Nanobody variants against a HicA family toxin

The target, a bacterial addiction module toxin of the HicA family: MTSRDLPSISGKDLIKLLTKDGWEDARKANHGRALKKKFGDGWKVTVIPDKSDSMPKGTLHEILGPKQTGIGRDGLLELIDKYDI

The starting nanobody: EVQLVESGGGLVQAGGSLRLSCAASGFTVSSNNMGWYRQAPGKQRVVVASISLGSRINYPDSVKGRFTISRDNAKNTVYLQMNSLKPEDTAVYYCAKIDKEGDILEYHWGQGTQVTVSS

Computed backbone of the complex, before any changes:
């Protein structure tokens, strides 16, 4: 799956979805907000632009990738389906 | 605790306008699914406007173009601007917080505010 196949979403809306799904809003970072969630005996951390415009797809792809949230496109679609009407 | 307090209802002539307000406490309106519903006597409660967690806005055809949902995040308040009102808009109007978890919806309702549109 490529970044072109990702749904459009703003950083502010992604923060809302992740927070609903148990991610902690840890702090303001230089490039947005840092969120974290415990997975097993470790933590996953992501930094999300705190803006209302749609994120560039490359940025979103990296946020969803294994070095950050690790939830992928399917994980994002599941979050939207789970919490958003 | 989740609380929703509606205001702004009343008696208005057909063709008139009203703005309903829904002051929320115990949660942040901008981070939640919110809606306006109405219930006429003997009828079921039905949606007339919604604004999703993802900021998508929807209206049924019966009010589209006449009603506008909005929110003021600083005041933690949701509004329903109702224009070109018709006698068939007469109902009790309810603000709702809509908690979704997959296929399960849980509604938190305000007390409702009466809107009466005379011809």
């Amino acid at each position: 799956m490529t970044s072109r196949d990702l749904p459009s979403i703003s950083g502010k809306d992604l923060i809302k979805l992740l927070t609903k799904d148990g991610w902690e809003d840890a702090r303001k970072a230089n490039h947005g907000r840092a969120l974290k969630k415990k997975f097993g005996d470790g933590w996953k951390v992501t930094v999300i632009p705190d803006k209302s415009d749609s994120m560039p797809k490359g940025t979103l792809h990296e946020i969803l990738g294994p070095k950050q949230t690790g939830i992928g496109r399917d994980g994002l679609l599941e979050l939207i389906d789970k919490y958003d009407i | 605790e989740v609380q929703l307090v509606e205001s702004g209802g009343g008696l208005v002539q057909a063709g008139g306008s009203l703005r309903l307000s829904c002051a929320a406490s115990g949660f942040t309106v901008s981070s939640n699914n919110m809606g306006w519903y109405r219930q006429a006597p003997g009828k079921q409660r039905v949606v007339v406007a919604s604004i999703s967690l993802g900021s998508r806005i929807n209206y049924p055809d019966s009010v589209k173009g006449r009603f506008t949902i909005s929110r003021d995040n600083a005041k933690n308040t949701v509004y329903l601007q109702m224009n070109s009102l018709k006698p068939e808009d007469t109902a009790v109007y309810y603000c709702a917080k809509i908690d979704k978890e997959g296929d399960i919806l849980e509604y938190h309702w305000g007390q409702g505010t009466q809107v009466t549109v005379s011809s």

The site on the target comprises the helical residues Asp13, Lys16, Leu17, Lys20 and Ile80 through Tyr83, plus Asp84 and Ile85 in a loop. The binder's CDR1 reaches the target's Lys16, Lys20 and chain end, CDR2 sits around target Leu17 and Asp84, and CDR3 runs along target Asp81 to Ile85. Numbering is sequential along each chain and follows no antibody scheme.

Every structure and outcome here is a computed prediction, untested by experiment. Each round mutates the baseline, meaning the best design so far, and is judged against it.

Q: What happens when two serines in the binder's CDR1 turn acidic, through S30D and S31D?

A: The modelled interface improves, and both mutations enter the baseline. Binder Asp30 keeps the serine's backbone hydrogen bond to target Lys16 and adds a salt bridge with it, while position 31 still only grazes the target. Binder Arg56 loses a hydrogen bond to the backbone of target Ile85. The new charge pair plausibly helps, though this round cannot separate the two mutations.

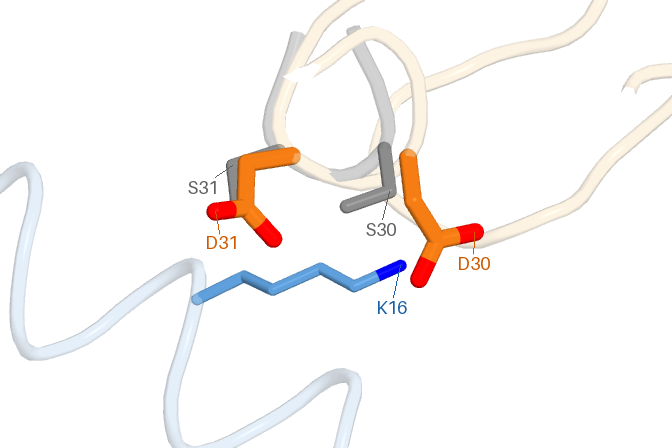
S30D and S31D near target Lys16, with old side chains gray, new ones orange and target residues blue. Here and below, any dashes link polar atoms that lie close in one sampled model; some don't hold up in repeat predictions, and the text doesn't count them.

Q: How does the binder fare with two aromatics, S55Y in CDR2 and I98W in CDR3?

A: The modelled interface deteriorates sharply, so the baseline stands. Binder Ser55 had a hydrogen bond to target Asp13, and binder Ile98 lay against target Ile85. The variant cannot be placed reliably on the target. Either ring may be too bulky, but neither can be singled out.

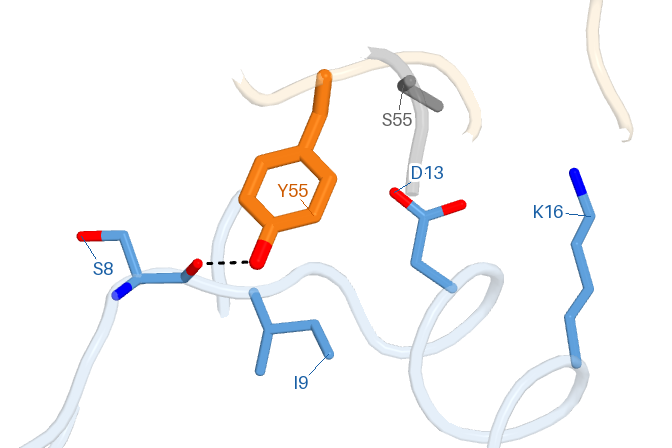
S55Y with target Ser8, Ile9, Asp13 and Lys16.

Q: Suppose L53E puts a charge into CDR2. What follows?

A: A large deterioration follows, and leucine stays. In the baseline, binder Leu53 rests against target Leu17 and Lys20 while its backbone hydrogen-bonds to target Lys16 and Asp84. With glutamate, no dependable binding arrangement is predicted. Burying a carboxylate against hydrocarbon is costly, which probably accounts for the result.

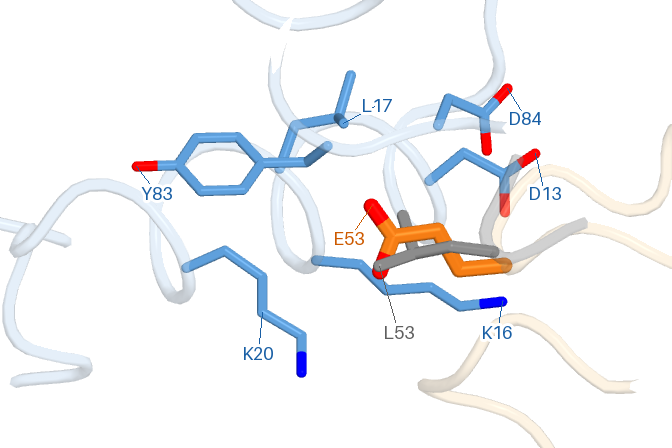
L53E, laid onto the earlier design's pose, among target Lys16, Leu17, Lys20, Tyr83 and Asp84.

Q: What does S55I, a nonpolar replacement in CDR2, do?

A: It makes the modelled interface worse and is dropped. Isoleucine cannot reproduce the serine's hydrogen bond to target Asp13 and hardly reaches that residue. Contacts appear elsewhere, including binder Leu53 against target Tyr83, but apparently do not compensate.

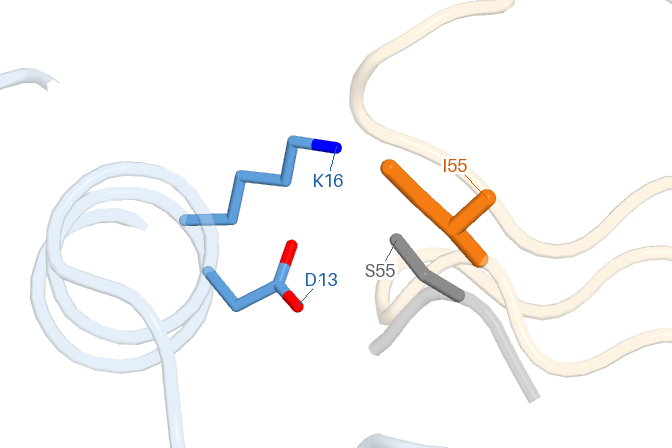
S55I beside target Asp13 and Lys16.

Q: And a positive charge at the same position, S55K?

A: The modelled interface deteriorates, leaving serine in place. Binder Lys55 trades the hydrogen bond to target Asp13 for a salt bridge, but also approaches the positive target Lys16, which loses its hydrogen bond to the backbone of binder Leu53. The charged neighbor may cost more than the salt bridge returns.

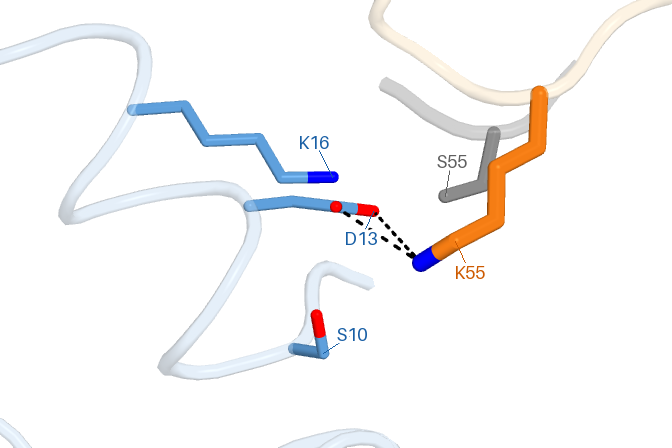
S55K with target Ser10, Asp13 and Lys16.

Q: What comes of removing a CDR2 side chain with S52G?

A: The modelled interface improves, and Gly52 joins the baseline. The serine's hydrogen bond to target Asp84 and its packing against target Ile85 disappear, as does the bond from binder Ser55 to target Asp13. In exchange, binder Leu53 meets target Tyr83, and binder Arg56 regains its bond to the backbone of target Ile85. Glycine may let the loop settle more favorably.

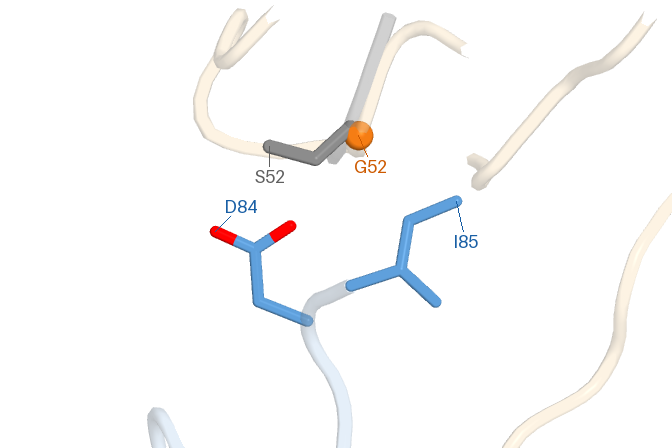
S52G next to target Asp84 and Ile85.

Q: Take I51V and G54H together, both in CDR2. Which way does the design move?

A: Its modelled interface deteriorates greatly, and neither is kept. Binder position 51 remains peripheral. Binder His54 retains the backbone hydrogen bond to target Asp84, adds another through its side chain, and lies against target Ile9, Asp13 and Asp84. Binder Leu53, however, stops packing against target Lys16. The ring may displace its neighbor, although the valine could share the blame.

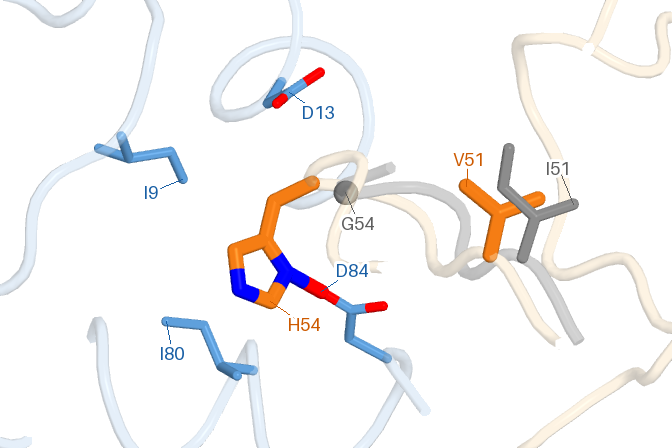
G54H and I51V with target Ile9, Asp13, Ile80 and Asp84.

Q: E101D shortens a CDR3 side chain by one carbon. What is the effect?

A: The modelled interface becomes far worse, so glutamate remains. Binder Glu101 leans on target Lys82, whereas aspartate finds no lasting contact. Since the charge is unchanged, lost reach is a reasonable explanation.

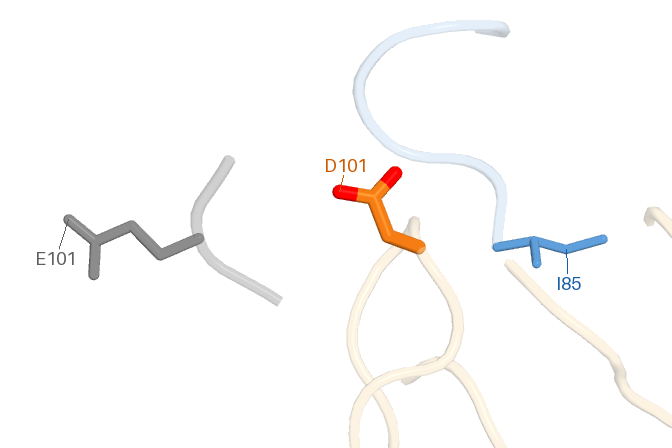
E101D near target Ile85, with the old binder laid onto the new pose.

Q: Back in CDR1, how does the neutral amide of D30Q compare?

A: The modelled interface deteriorates, and the baseline keeps aspartate. Glutamine preserves the backbone hydrogen bond to target Lys16 but gives up the salt bridge. This supports the idea that the charge pair contributes to the gain in the first round.

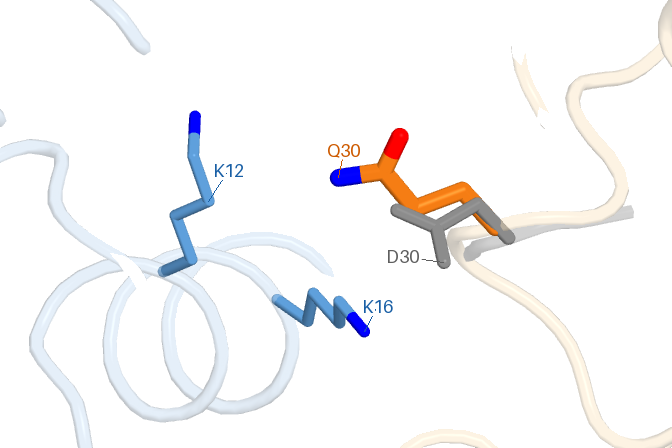
D30Q beside target Lys12 and Lys16.

Q: What if E101R reverses a charge in CDR3?

A: The modelled interface holds about level, and the baseline is unchanged. The glutamate's packing against target Lys82 gives way to two positive charges close together, so the contacts do not explain the tolerance. Considered alongside E101D, this suggests that length matters more here than charge.

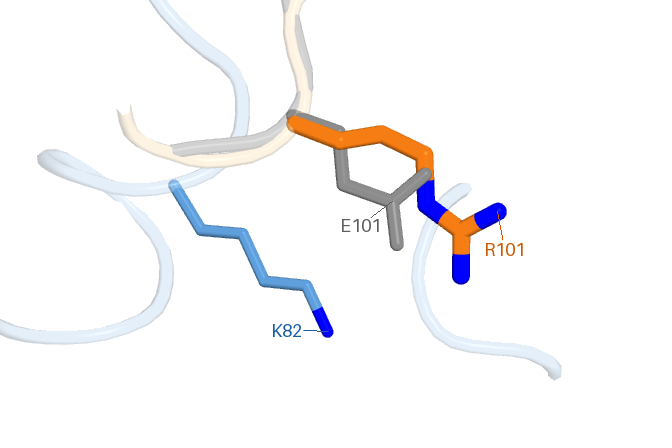
E101R next to target Lys82.

Q: How does CDR2 respond to a branched hydrocarbon, G54I?

A: The modelled interface improves, making this the new baseline. Binder Ile54 keeps the glycine's backbone hydrogen bond to target Asp84 and nestles among target Asp13, Leu17, Ile80 and Asp84. Filling this partly hydrophobic space seems to outweigh losing the bond between binder Arg56 and the backbone of target Ile85.

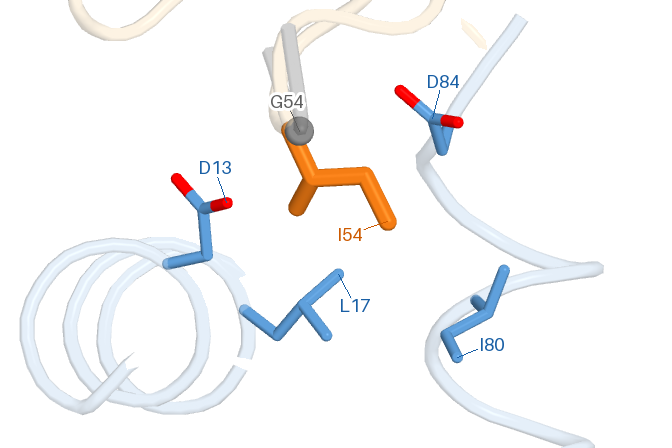
G54I among target Asp13, Leu17, Ile80 and Asp84.

Q: What do L53F in CDR2 and K100R in CDR3 do as a pair?

A: They cause a steep deterioration, and both are set aside. Binder Phe53 has the same partners as leucine. Binder Arg100 keeps the lysine's contacts with target Asp81 through Asp84 and adds target Ile85. The losses lie elsewhere: binder Asn32 and Asn33 lose hydrogen bonds to target Lys20 and Ile85 respectively, and binder Ile54 leaves target Leu17. The larger side chains may shift how the binder sits.

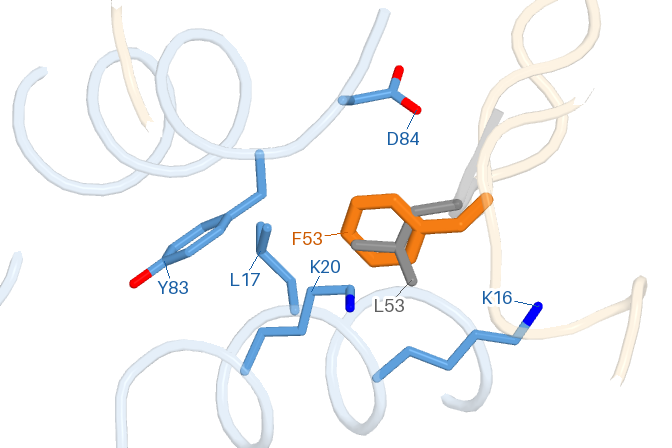
L53F with target Lys16, Leu17, Lys20, Tyr83 and Asp84.

Q: Now consider G52H in CDR2. What does histidine bring?

A: It brings a much poorer modelled interface, and glycine is retained. Where glycine scarcely meets the target, histidine hydrogen-bonds to target Asp84 and presses against it and Ile85. Yet binder Arg56 loses its salt bridge to target Asp84, while binder Leu53 and Ile54 lose target Leu17 and Ile80 respectively. Bulk here probably lifts the loop off the hydrophobic patch.

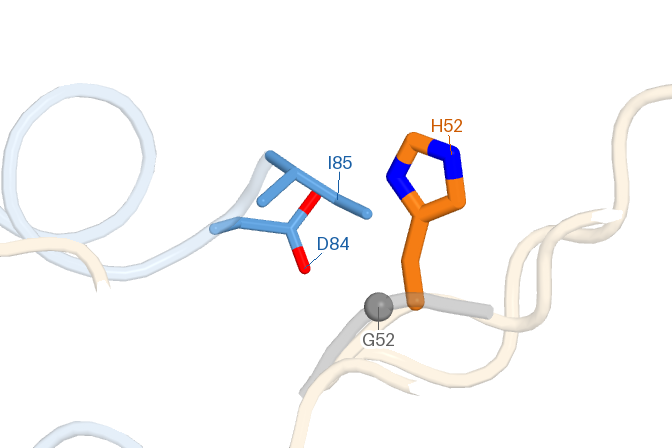
G52H beside target Asp84 and Ile85.

Q: Where does G102S, which adds a small polar side chain to CDR3, leave the design?

A: The modelled interface is essentially unchanged, and glycine stays in the baseline. Both residues make the same backbone-to-backbone hydrogen bond with target Lys82, so the hydroxyl appears to add little.

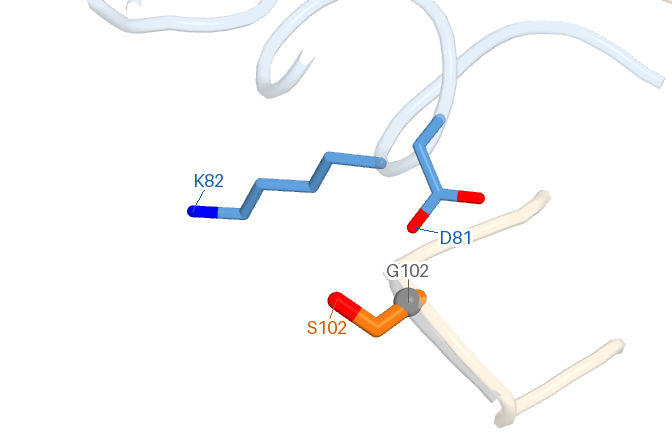
G102S near target Asp81 and Lys82.

Q: What happens when I54Y places an aromatic ring in CDR2?

A: The modelled interface deteriorates severely, and isoleucine remains. Tyrosine still touches target Asp13 and Ile80 and reaches target Ile9, but loses target Leu17 and Asp84, including the backbone hydrogen bond. Binder Leu53 also stops packing against target Lys16 and Leu17. The ring is probably too large for the space.

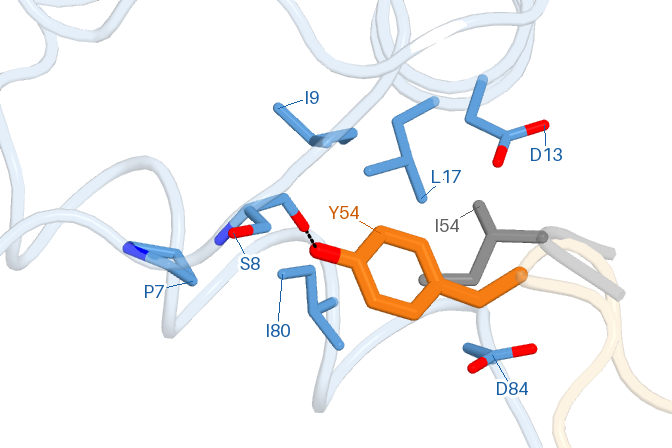
I54Y with target Ile9, Asp13, Leu17, Ile80 and Asp84.

Q: How about two tryptophans in CDR1, D30W and N32W?

A: The modelled interface worsens, and neither is carried forward. Binder Trp30 keeps the backbone bond to target Lys16 without the salt bridge, and binder Trp32 replaces a hydrogen bond to target Lys20 with packing. These lysines seem to prefer polar partners, though each mutation's share is unknown.

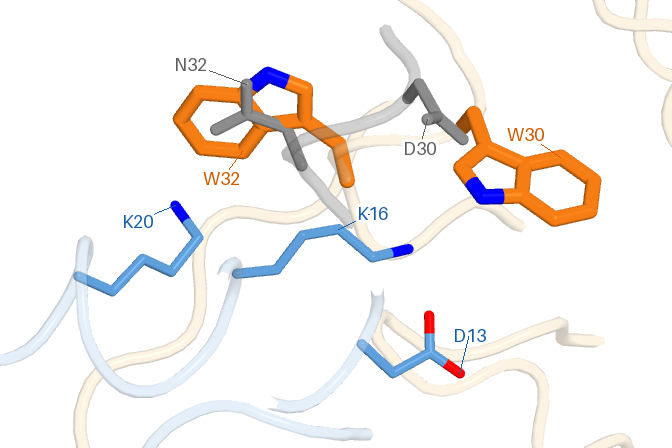
D30W and N32W near target Asp13, Lys16 and Lys20.

Q: What results from combining I51Q and I54P in CDR2?

A: The modelled interface deteriorates heavily, and the baseline holds. Binder position 51 still just brushes target Ile85. Proline, which has no backbone amide hydrogen, loses the bond to target Asp84 and leaves target Leu17 and Ile80, lying instead against target Lys12, Asp13 and Lys16. Binder Asn32, Asn33 and Leu53 lose hydrogen bonds while new contacts form, including a salt bridge from binder Asp31 to target Lys16. The pair appears to reposition the binder.

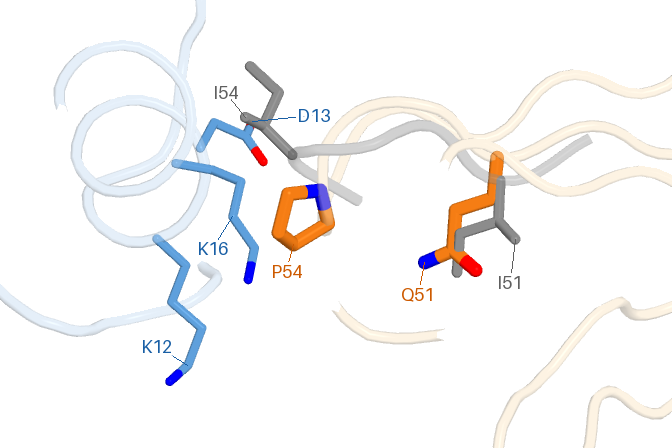
I54P and I51Q with target Lys12, Asp13 and Lys16, the old binder laid onto the new pose.

Q: What does the CDR2 mutation L53F do by itself?

A: The modelled interface deteriorates, so leucine is kept. Phenylalanine preserves the leucine's contacts, but binder Asn32 loses its hydrogen bond to target Lys20 and binder Ile54 loses target Leu17, perhaps through crowding. The decline is smaller than with L53F and K100R together, suggesting that arginine adds harm in that pairing.

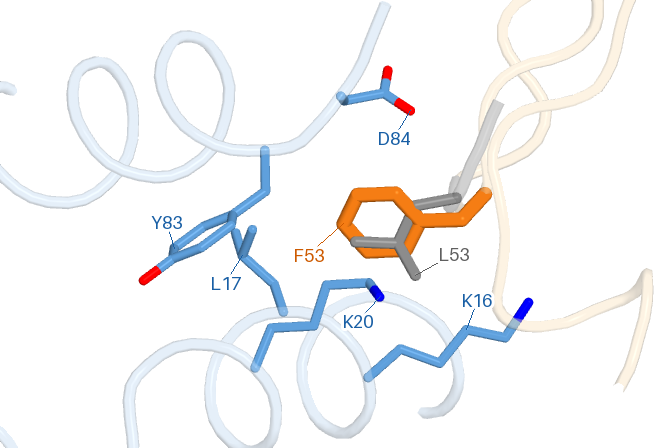
L53F alone, among target Lys16, Leu17, Lys20, Tyr83 and Asp84.

The best design overall carries S30D, S31D, S52G and G54I. Its interface is predicted with confidence and ranks far above that of the starting nanobody.

Its sequence: EVQLVESGGGLVQAGGSLRLSCAASGFTVDDNNMGWYRQAPGKQRVVVASIGLISRINYPDSVKGRFTISRDNAKNTVYLQMNSLKPEDTAVYYCAKIDKEGDILEYHWGQGTQVTVSS

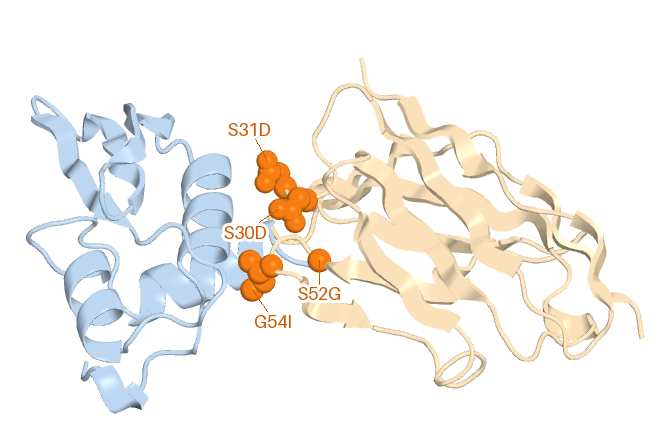
The whole final complex, with the target pale blue, the binder pale orange and side chains that differ from the start as orange spheres.

What, then, does this target want from a binder? The predictions favor a close-fitting CDR2, with glycine at 52, leucine at 53 and isoleucine at 54. The two aliphatic side chains together cover target Leu17, Ile80 and Tyr83, while their backbones hydrogen-bond to target Asp84, which also pairs with binder Arg56. Serine fares best of the residues tried at binder position 55.

Around that core, the predictions favor polar partners for the target's lysines: an acid at binder position 30 for Lys16, and asparagine at 32 for Lys20. Binder Asn33, Ile98 and Lys100 hold the target's chain end, though none is varied alone. Binder position 101 seems to need a long side chain, of either charge, and 102 works through its backbone as glycine or serine.

The changes to avoid, according to the predictions, are an acid at binder position 53, rings at 52 through 54, and shortening 101 to aspartate. Added contacts tend not to pay when they pull binder Leu53 or Ile54 away from the target's hydrophobic patch.